The target is a DUF2218 domain-containing protein from Streptomyces.

Target sequence: MHISEARIVTERPSRYLVQLCKHFDNKGRHLTHRPRAHALPDVPTDQIHVEWTDSDGVLRLPWGQCTLRATPGSLHVRVEAEDQENLGRLQELVTTHIGRFSRRNPLRVEWQPSP

Starting antibody Fv, numbered sequentially along its heavy (H:) and light (L:) chains: VH: EVQLQQSGPELVQPGASVKISCKTSGYTFTSQVIHWVKQSHGKSLEWIGGIIVFSESISYKQSFKDKATLTVDKSSSTAYMELNSLTSEDSAVYYCATLGFAYWGQGTLVTVSA VL: DILLTQSPAILSVSPGERVSFSCRASQSVDDKLHWFQQRINGSPRLLIEYASSLKSGIPSRFSGSGSGTDFTLTINSVESEDIADYYCQQKDGKPYTFGSGTKLEIK

Modelled complex:
Amino acid sequence: MHISEARIVTERPSRYLVQLCKHFDNKGRHLTHRPRAHALPDVPTDQIHVEWTDSDGVLRLPWGQCTLRATPGSLHVRVEAEDQENLGRLQELVTTHIGRFSRRNPLRVEWQPSP
Amino acid sequence: EVQLQQSGPELVQPGASVKISCKTSGYTFTSQVIHWVKQSHGKSLEWIGGIIVFSESISYKQSFKDKATLTVDKSSSTAYMELNSLTSEDSAVYYCATLGFAYWGQGTLVTVSA
Amino acid sequence: DILLTQSPAILSVSPGERVSFSCRASQSVDDKLHWFQQRINGSPRLLIEYASSLKSGIPSRFSGSGSGTDFTLTINSVESEDIADYYCQQKDGKPYTFGSGTKLEIK
């Protein structure tokens, strides 16, 4: 099991948590059907399962999962996967979507290995 | 394989409380959301609430907010639901479910004597 | 709360027939409508997620369609093992709600 964490400094951590969770609840199914530039051989697509509150979220994805926690001034993100390739997919997915949601006021996402 | 094993049937008196357990295996417990569902005899399924295990954050259906209490014990990979102030209307089968309702416990029959 | 109305309450069909179950939501739930099977003395079994996505391990004779407020579960050719109650569920908004169910009987 490979783990990585990021702390995203923001004045609106709950807003981004809810926005991210709602996005995957609405559009995540397209992620499992989207062609990739380096297509993986016959990887079955799984359903995305998302649950959240204003302060906490869980995203279960085919490649692993992501947990979210909003605290004052910060959004904490943890990704887990069985291998490094899938961990990288999760990191990229989160980074990309946070970037899309924060284009007018860009947020910094820096991934660290878990201790 | 993901499995949810619930505690056995309960026969209780009106006004009492009961605590139902749901032990999980086959998937990381802290990565789960545990839902609880009521099914009265001859009736449909009713969502009671759900608990996000890692944070213990709970969502309740409003009608159950004063009836049910959801907890978890991370060390034993077990979720609990306590029902208080039981009446005959609480007699039902209660299920736990996880991973987007893809996996369900076997159900726990609660019978509140008349 | 979002009300799910299932019709009819009972379906009686012969083996091999095509059968359809109806679920109507009191407001749009987009595609966040899911279908479950429950055999006698059994736990609910998830068949279809997001209106039309067949779960792994579920026979291909099951399919789902619809969006918004009107949804259909279809069994292309009914088999005796399909005798069960069938429920729809919405997860567009909390509280999550289930329909009243449709019982499938084999003639």
């Amino acid at each position: 099991m490979h783990i990585s964490e990021a702390r995203i400094v923001t004045e609106r951590p709950s807003r981004y948590l809810v926005q991210l969770c709602k996005h995957f609840d609405n559009k995540g199914r397209h992620l499992t059907h989207r062609p990739r530039a380096h297509a993986l051989p016959d990887v079955p697509t799984d359903q995305i399962h998302v649950e959240w509150t204003d302060s906490d979220g869980v995203l279960r994805l085919p490649w692993g999962q992501c947990t979210l926690r909003a605290t004052p001034g910060s959004l904490h993100v943890r990704v887990e996967a069985e291998d490094q390739e899938n961990l990288g997919r999760l990191q990229e997915l989160v980074t990309t979507h946070i970037g899309r949601f924060s284009r007018r006021n860009p947020l910094r996402v820096e991934w660290q290995p878990s201790p | 394989e993901v499995q949810l094993q619930q505690s056995g049937p309960e026969l209780v008196q009106p006004g009492a409380s009961v605590k139902i357990s749901c032990k999980t295996s086959g998937y990381t417990f802290t990565s789960q959301v545990i839902h609880w569902v009521k099914q009265s005899h001859g009736k449909s399924l009713e969502w009671i609430g759900g608990i996000i295990v890692f944070s213990e954050s709970i969502s309740y259906k409003q009608s159950f907010k004063d009836k049910a209490t959801l907890t978890v014990d991370k060390s034993s990979s077990t979720a609990y639901m306590e029902l208080n102030s039981l009446t005959s209307e609480d007699s039902a089968v209660y299920y736990c479910a996880t991973l987007g309702f893809a996996y369900w416990g076997q159900g726990t029959l609660v019978t509140v004597s008349a | 709360d979002i009300l799910l109305t299932q019709s009819p309450a009972i379906l009686s069909v012969s083996p091999g027939e095509r059968v359809s179950f109806s679920c109507r939501a009191s407001q749009s739930v987009d595609d966040k409508l899911h279908w479950f099977q429950q055999r006698i003395n059994g736990s609910p079994r998830l068949l279809i997620e997001y209106a039309s996505s067949l779960k792994s391990g579920i026979p291909s004779r099951f399919s789902g369609s619809g969006s918004g407020t009107d949804f259909t579960l279809t069994i292309n050719s009914v088999e005796s093992e399909d005798i069960a109650d069938y429920y729809c569920q919405q997860k567009d908004g909390k509280p999550y709600t289930f329909g009243s169910g449709t019982k499938l009987e084999i003639k």

All structures and outcomes here are computed predictions, with none measured in the lab.

## Step 1: H:I34M + H:G100Q + L:K32N

This trio ranks far worse than the starting design, and the model cannot place it confidently on the target. In the parent, L:Lys32 in CDR-L1 makes a salt bridge to Asp25 and a hydrogen bond to Asn26 (unprefixed residues are the target's). A shorter, neutral asparagine cannot keep that charge pair. This may be the cost, though H:Ile34, with no lasting contact, and H:Gly100, which grazes His49, change too.

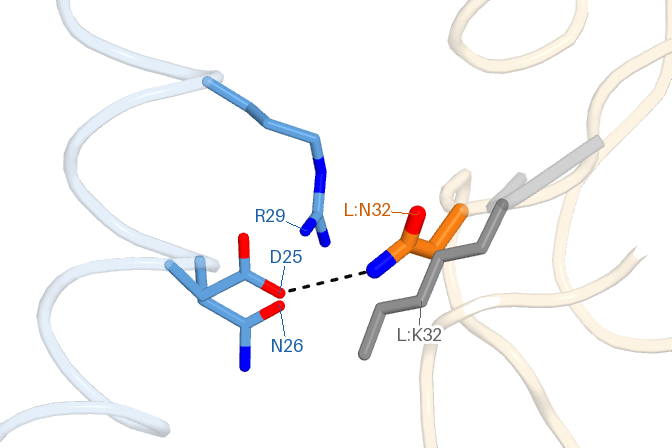
L:K32N beside Asp25, Asn26 and Arg29, with the old side chain in gray, the new one in orange and target residues in blue. Only one of the repeated predictions is pictured each time, with dashes for its possible hydrogen bonds; some don't hold up in repeat predictions, and the text doesn't count them.

## Step 2: H:S55K

H:S55K is predicted to diminish binding sharply, leaving no reliable pose. The parent's H:Ser55, in CDR-H2, sits against Asp56 and hydrogen-bonds to it. Lysine complements aspartate in charge, but its long side chain may not fit where serine does.

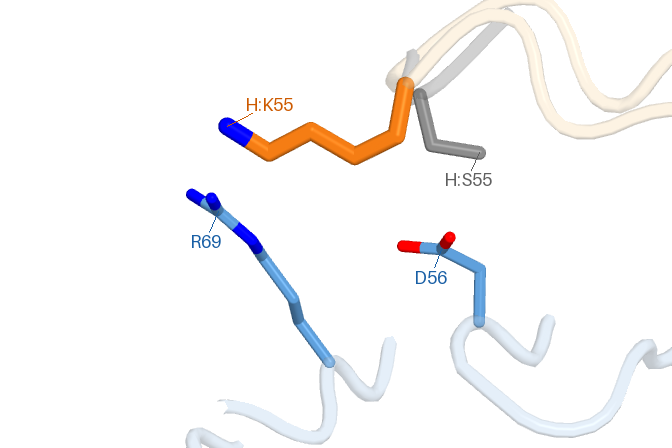
H:S55K with Asp56 and Arg69.

## Step 3: L:Y96R

With L:Y96R, the design ranks level with the parent. This CDR-L3 position trades a hydrogen bond to Glu51 for a salt bridge to the same residue. Charged groups are costly to pull out of water, which may cancel the gain.

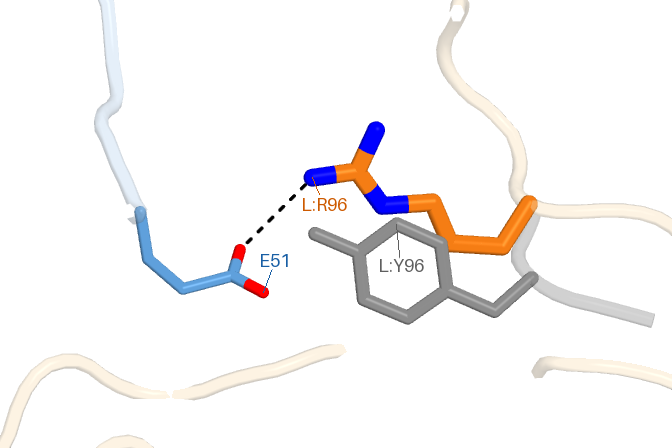
L:Y96R next to Glu51.

## Step 4: H:Y27W

H:Y27W is expected neither to help nor to hurt. Tryptophan keeps this CDR-H1 position resting against Arg60 but drops the tyrosine's hydrogen bond to Gln65. That bond appears dispensable while an aromatic ring remains.

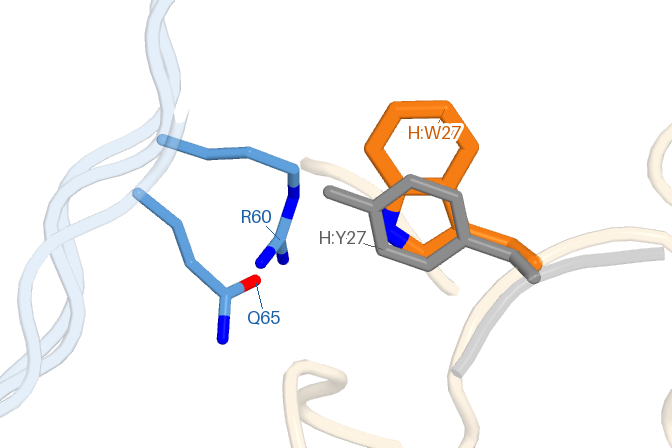
H:Y27W with Arg60 and Gln65.

## Step 5: L:D31W

Predicted binding hardly moves with L:D31W. A salt bridge from CDR-L1 to Arg29 gives way to a ring lying against Asn26 and Arg29. Meanwhile, L:Tyr50 loses contact with Arg29 and H:Val33 with Val58. The gains and losses seem to balance, so the starting design remains the parent.

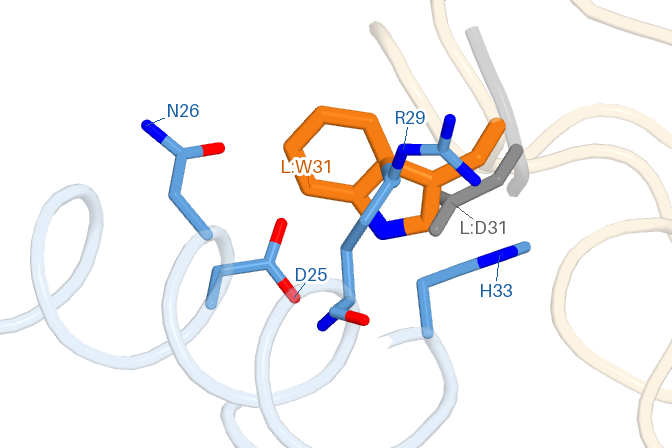
L:D31W among Asp25, Asn26, Arg29 and His33.

## Step 6: L:K55T

L:K55T is predicted to boost binding, and the variant becomes the new parent. The position lies in CDR-L2, at the rim of the interface. Lysine only brushes Gln47 and His49, and threonine only brushes Asp46, so the contacts do not explain the gain.

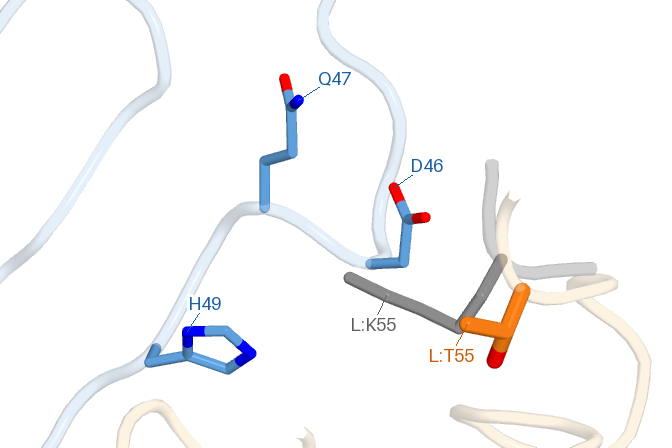
L:K55T near Asp46, Gln47 and His49.

## Step 7: H:S57R + H:I58T + L:T55K

Together these mutations rank worse than the parent. In CDR-H2, H:Ser57 hydrogen-bonds to Thr53 and touches Asp56. Arginine instead leans on Thr53, bonds to the target's Ser55 and forms a salt bridge with Asp56. Position H:58 loses its faint touch on Thr53, and H:Ile52 parts from Trp52. Because L:T55K also undoes the previous gain, the arginine cannot be judged alone.

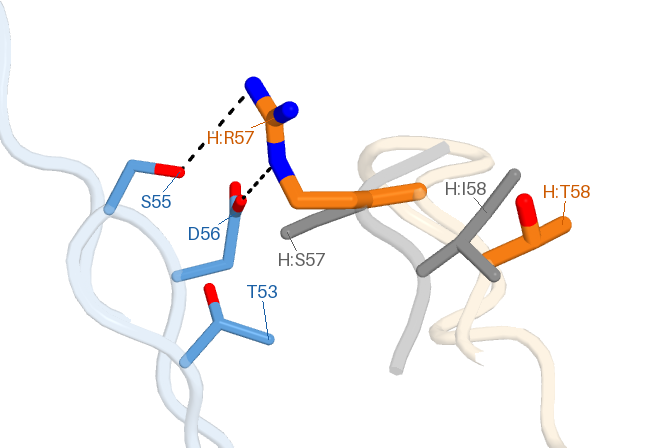
H:S57R + H:I58T with the target's Thr53, Ser55 and Asp56.

## Step 8: H:F54L + L:Y50L + L:L54N

This set is expected to hurt badly, and no convincing complex emerges. In the parent, H:Phe54 covers Asp56, Val58 and Thr67 on the target's strands, while L:Tyr50 lies against Arg29. Leucine is hydrophobic but lacks their broad, flat faces, so either swap could be responsible. L:Leu54 has only a glancing contact with Asp46.

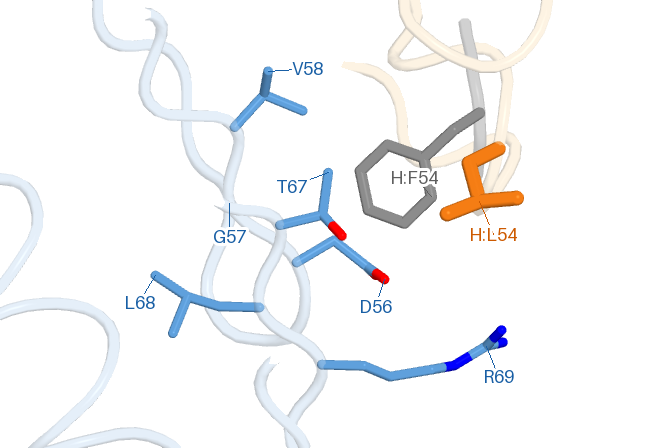
H:F54L against Asp56, Val58, Thr67 and neighboring residues.

## Step 9: H:Y27V + H:S55R + L:D30E

The variant ranks far below the parent. Valine at H:27 gives up the tyrosine's packing and hydrogen bond with Arg60. H:Arg55 adds a salt bridge to Asp56 but also presses against the like-charged Arg69, a possible problem for the earlier lysine too. L:Glu30 merely skims Asn26 and Arg29, where aspartate had no stable contact, so the heavy-chain mutations are the likelier causes.

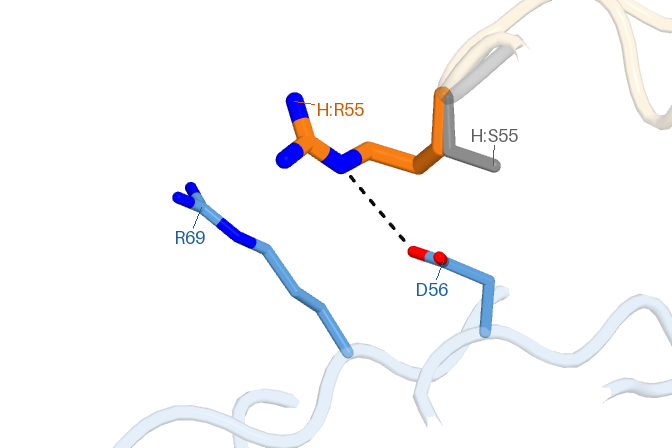
H:S55R with Asp56 and Arg69.

## Step 10: L:Y50N + L:S53D + L:Y96D

A large drop in binding is predicted for these three. L:Asp53 gains a salt bridge to Arg29, where serine only grazed Thr45, but L:Asn50 nearly loses the tyrosine's hold on Arg29. L:Asp96 abandons Glu51, whose charge it shares, and L:Lys94 loses its hydrogen bond to the Trp52 backbone. One new charge pair apparently cannot cover these losses.

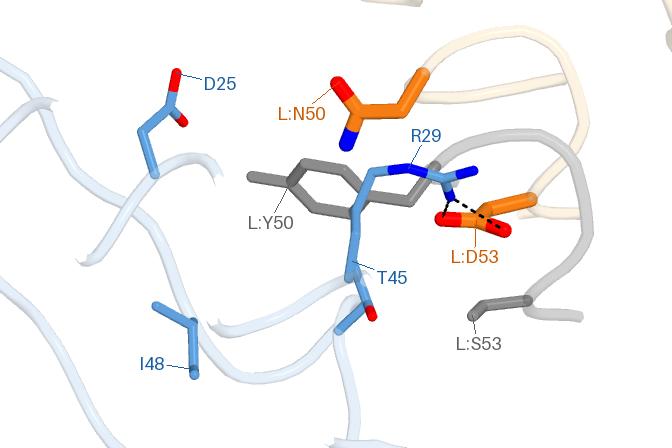
L:Y50N + L:S53D with Asp25, Arg29, Thr45 and Ile48.

## Step 11: H:S57R + H:G100H + L:K94L

This combination ranks much worse, with no trustworthy pose. Leucine cannot make the side-chain hydrogen bond that L:Lys94 offers the Trp52 backbone. Arginine replaces the small H:Ser57 at Thr53 and Asp56, and histidine adds bulk to CDR-H3 near His49. The result does not tell us which matters most.

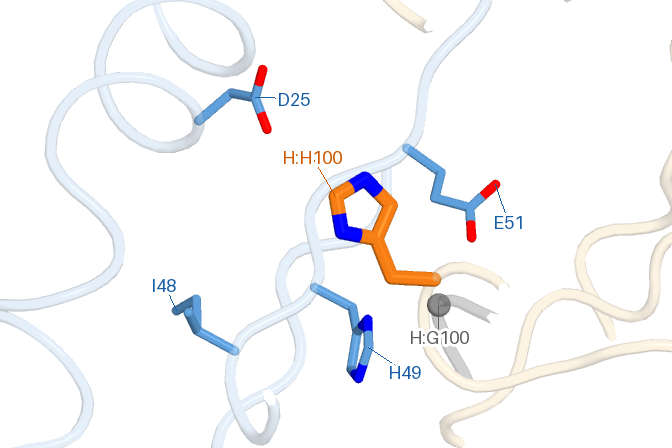
H:G100H near Asp25, Ile48, His49 and Glu51.

## Step 12: H:S31T + H:G100H + L:S53I

These three are expected to help, and all carry forward into the new parent. H:Thr31 trades serine's hydrogen bond to Gln65 for packing against it and a backbone hydrogen bond to Arg60. H:His100 settles against His49 and Glu51, where glycine hardly reached the target. L:Ile53 fits against Arg29 and Gln47, replacing a faint contact with Thr45.

Elsewhere, H:Tyr27 gains Val43 and L:Tyr50 gains His49, while L:Tyr96 loses its bond to Glu51. Fuller packing plausibly explains the gain, though no single mutation can claim it. H:G100H is tolerated here, which shifts suspicion in step 11 toward its companions.

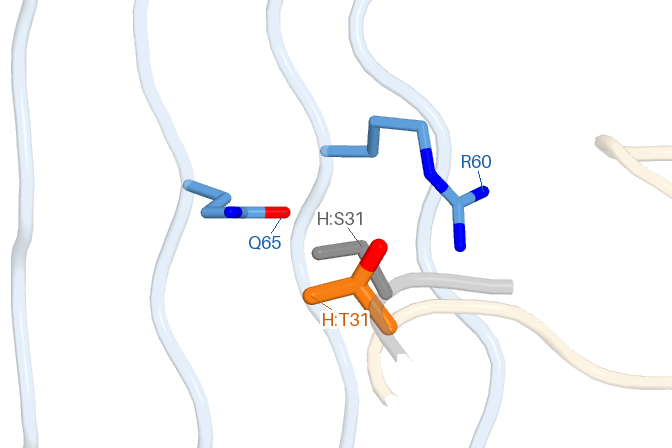
H:S31T beside Arg60 and Gln65.

## Step 13: L:S56T

L:S56T leaves predicted binding about where it was, and the parent stays. Threonine hydrogen-bonds to the backbone of Pro44, which serine only grazes. A bond at the edge of the site may be worth little when water can supply the same thing.

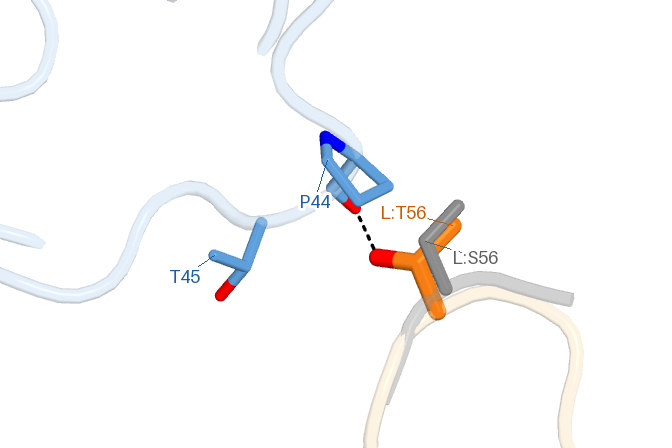
L:S56T by Pro44 and Thr45.

## Step 14: H:T31Q + H:V33K + H:I52H

The model finds no dependable pose for this set, which ranks far worse. In the parent, H:Thr31 meets Arg60 and Gln65, H:Val33 sits against Glu51, and H:Ile52 against Trp52 and Asp56. All three are compact, branched residues. Longer or more polar replacements may spoil their fit, even with lysine offering a charge to Glu51.

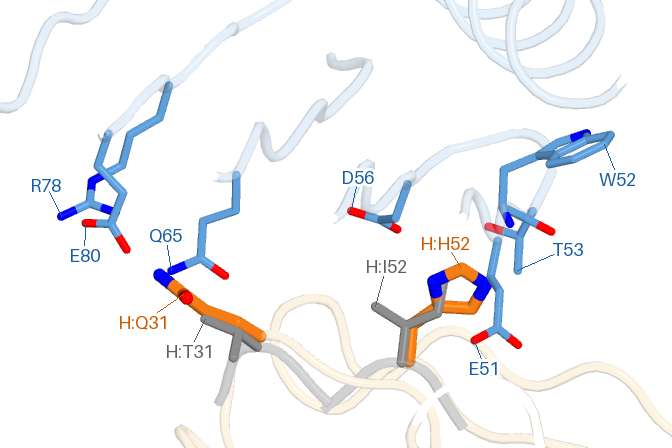
H:I52H + H:T31Q overlaid on the parent's pose, with target residues including Glu51, Trp52, Asp56 and Gln65.

## Step 15: H:S57N + L:Y50D + L:K91P

This trio is predicted to diminish binding. H:Asn57 moves its hydrogen bonding from Thr53 to the target's Ser55 and Asp56. L:Asp50 forms salt bridges to Lys27 and Arg29 but gives up the tyrosine's packing on Arg29 and His49, and L:Pro91 loses lysine's light touch on Asp25. Contacts with Val43, Pro44 and Trp52 also disappear. The new polar bonds seem not to repay the lost packing.

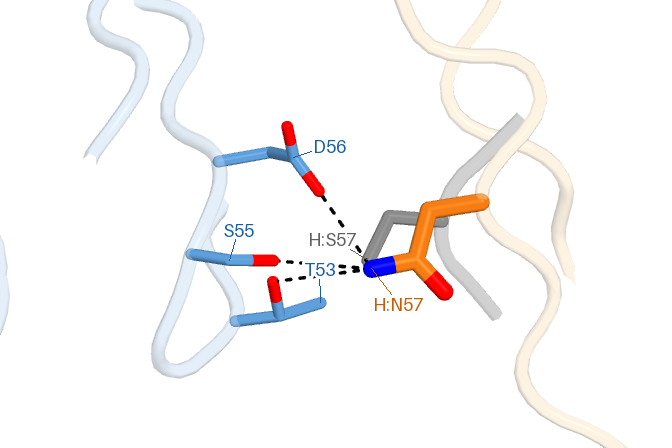
H:S57N with the target's Thr53, Ser55 and Asp56.

## Step 16: H:Y103V + L:K32L + L:K94Y

These mutations are expected to hurt severely, and the pose becomes uncertain. They remove the H:Tyr103 ring from Pro44, the L:Lys32 bonds to Asp25 and Asn26, and the L:Lys94 bond to the Trp52 backbone. Each lysine has now been replaced in two poorly ranked variants, though never alone.

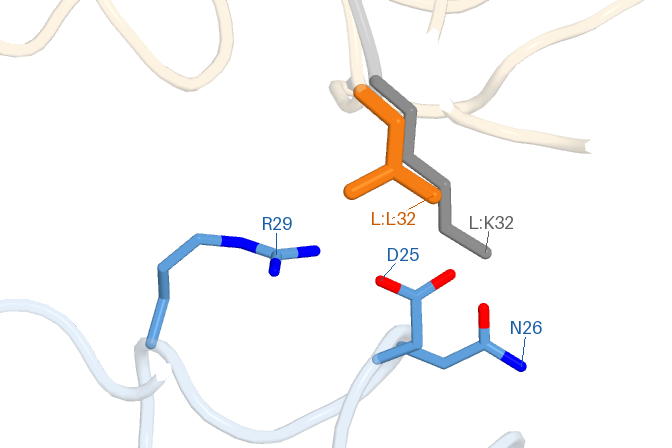
L:K32L overlaid on the parent's pose, with Asp25, Asn26 and Arg29.

## Step 17: H:F54N + H:Y103F + L:K91Y

The design ranks far worse and cannot be placed with confidence. Phenylalanine at H:103 retains a ring that could meet Pro44, and L:Lys91 has little contact with Asp25 to lose, though tyrosine adds bulk there. The leading suspect is H:F54N, which swaps the ring covering Asp56, Val58 and Thr67 for a small polar group.

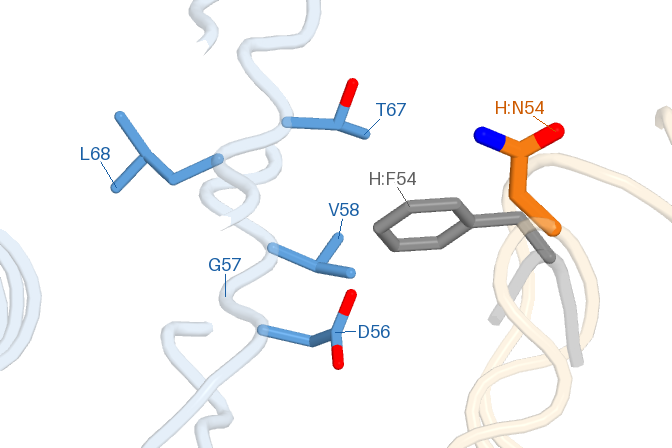
H:F54N by Asp56, Val58, Thr67 and neighboring residues.

## Step 18: H:S55L

On its own, H:S55L is predicted to diminish binding greatly. Leucine touches Asp56 and Arg69 and gains a backbone hydrogen bond to Arg69, but serine's bond to Asp56 is gone. H:Phe54 also loses Asp56 and Val58, and H:Ile52 shifts from Trp52 to Val58. Since leucine is neutral, charge alone cannot explain this position: larger side chains probably disturb how CDR-H2 sits.

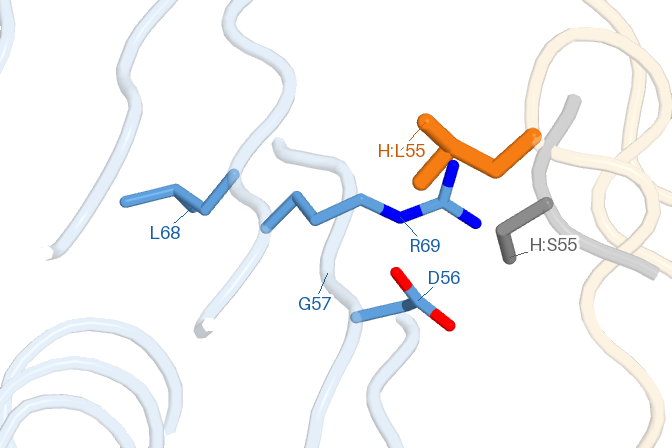
H:S55L with Asp56, Gly57, Leu68 and Arg69.

## What the predictions favor

The best design comes from step 12 and carries H:S31T + H:G100H + L:S53I + L:K55T. It ranks far better than the start, with a confidently modelled interface.

Final sequences: VH: EVQLQQSGPELVQPGASVKISCKTSGYTFTTQVIHWVKQSHGKSLEWIGGIIVFSESISYKQSFKDKATLTVDKSSSTAYMELNSLTSEDSAVYYCATLHFAYWGQGTLVTVSA VL: DILLTQSPAILSVSPGERVSFSCRASQSVDDKLHWFQQRINGSPRLLIEYASILTSGIPSRFSGSGSGTDFTLTINSVESEDIADYYCQQKDGKPYTFGSGTKLEIK

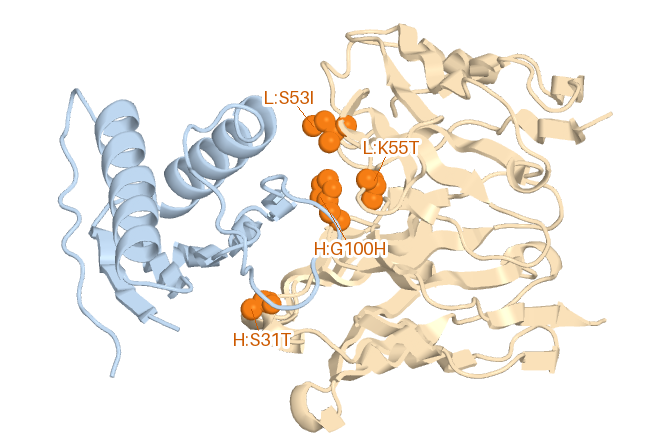
The whole final complex, with the target in pale blue, the binder in pale orange and the mutated side chains as orange spheres.

On the target's strands, the predictions favor a close-fitting heavy chain. The clearest preference is a small serine at H:55, bonded to Asp56. Mostly combined mutations also point to an aromatic H:54 over Val58 and Thr67, compact branched residues at H:31, H:33 and H:52, and serine at H:57. Either tyrosine or tryptophan suits H:27 against Arg60. H:His35 and H:Leu99 contact Glu51 and Arg60 but are untested.

The light chain appears to need lysine at L:32 for Asp25 and Asn26, lysine at L:94 for the Trp52 backbone, and a ring at L:50 for Arg29 and His49. Threonine is preferred to lysine at L:55. Histidine at H:100 and isoleucine at L:53, added along with H:Thr31, supply packing where there was little.

The predictions argue against enlarging H:55, removing interface rings or replacing the two bonded lysines. They also discourage trading packing for charge, since no variant with a new salt bridge from a mutated residue ranks above its parent.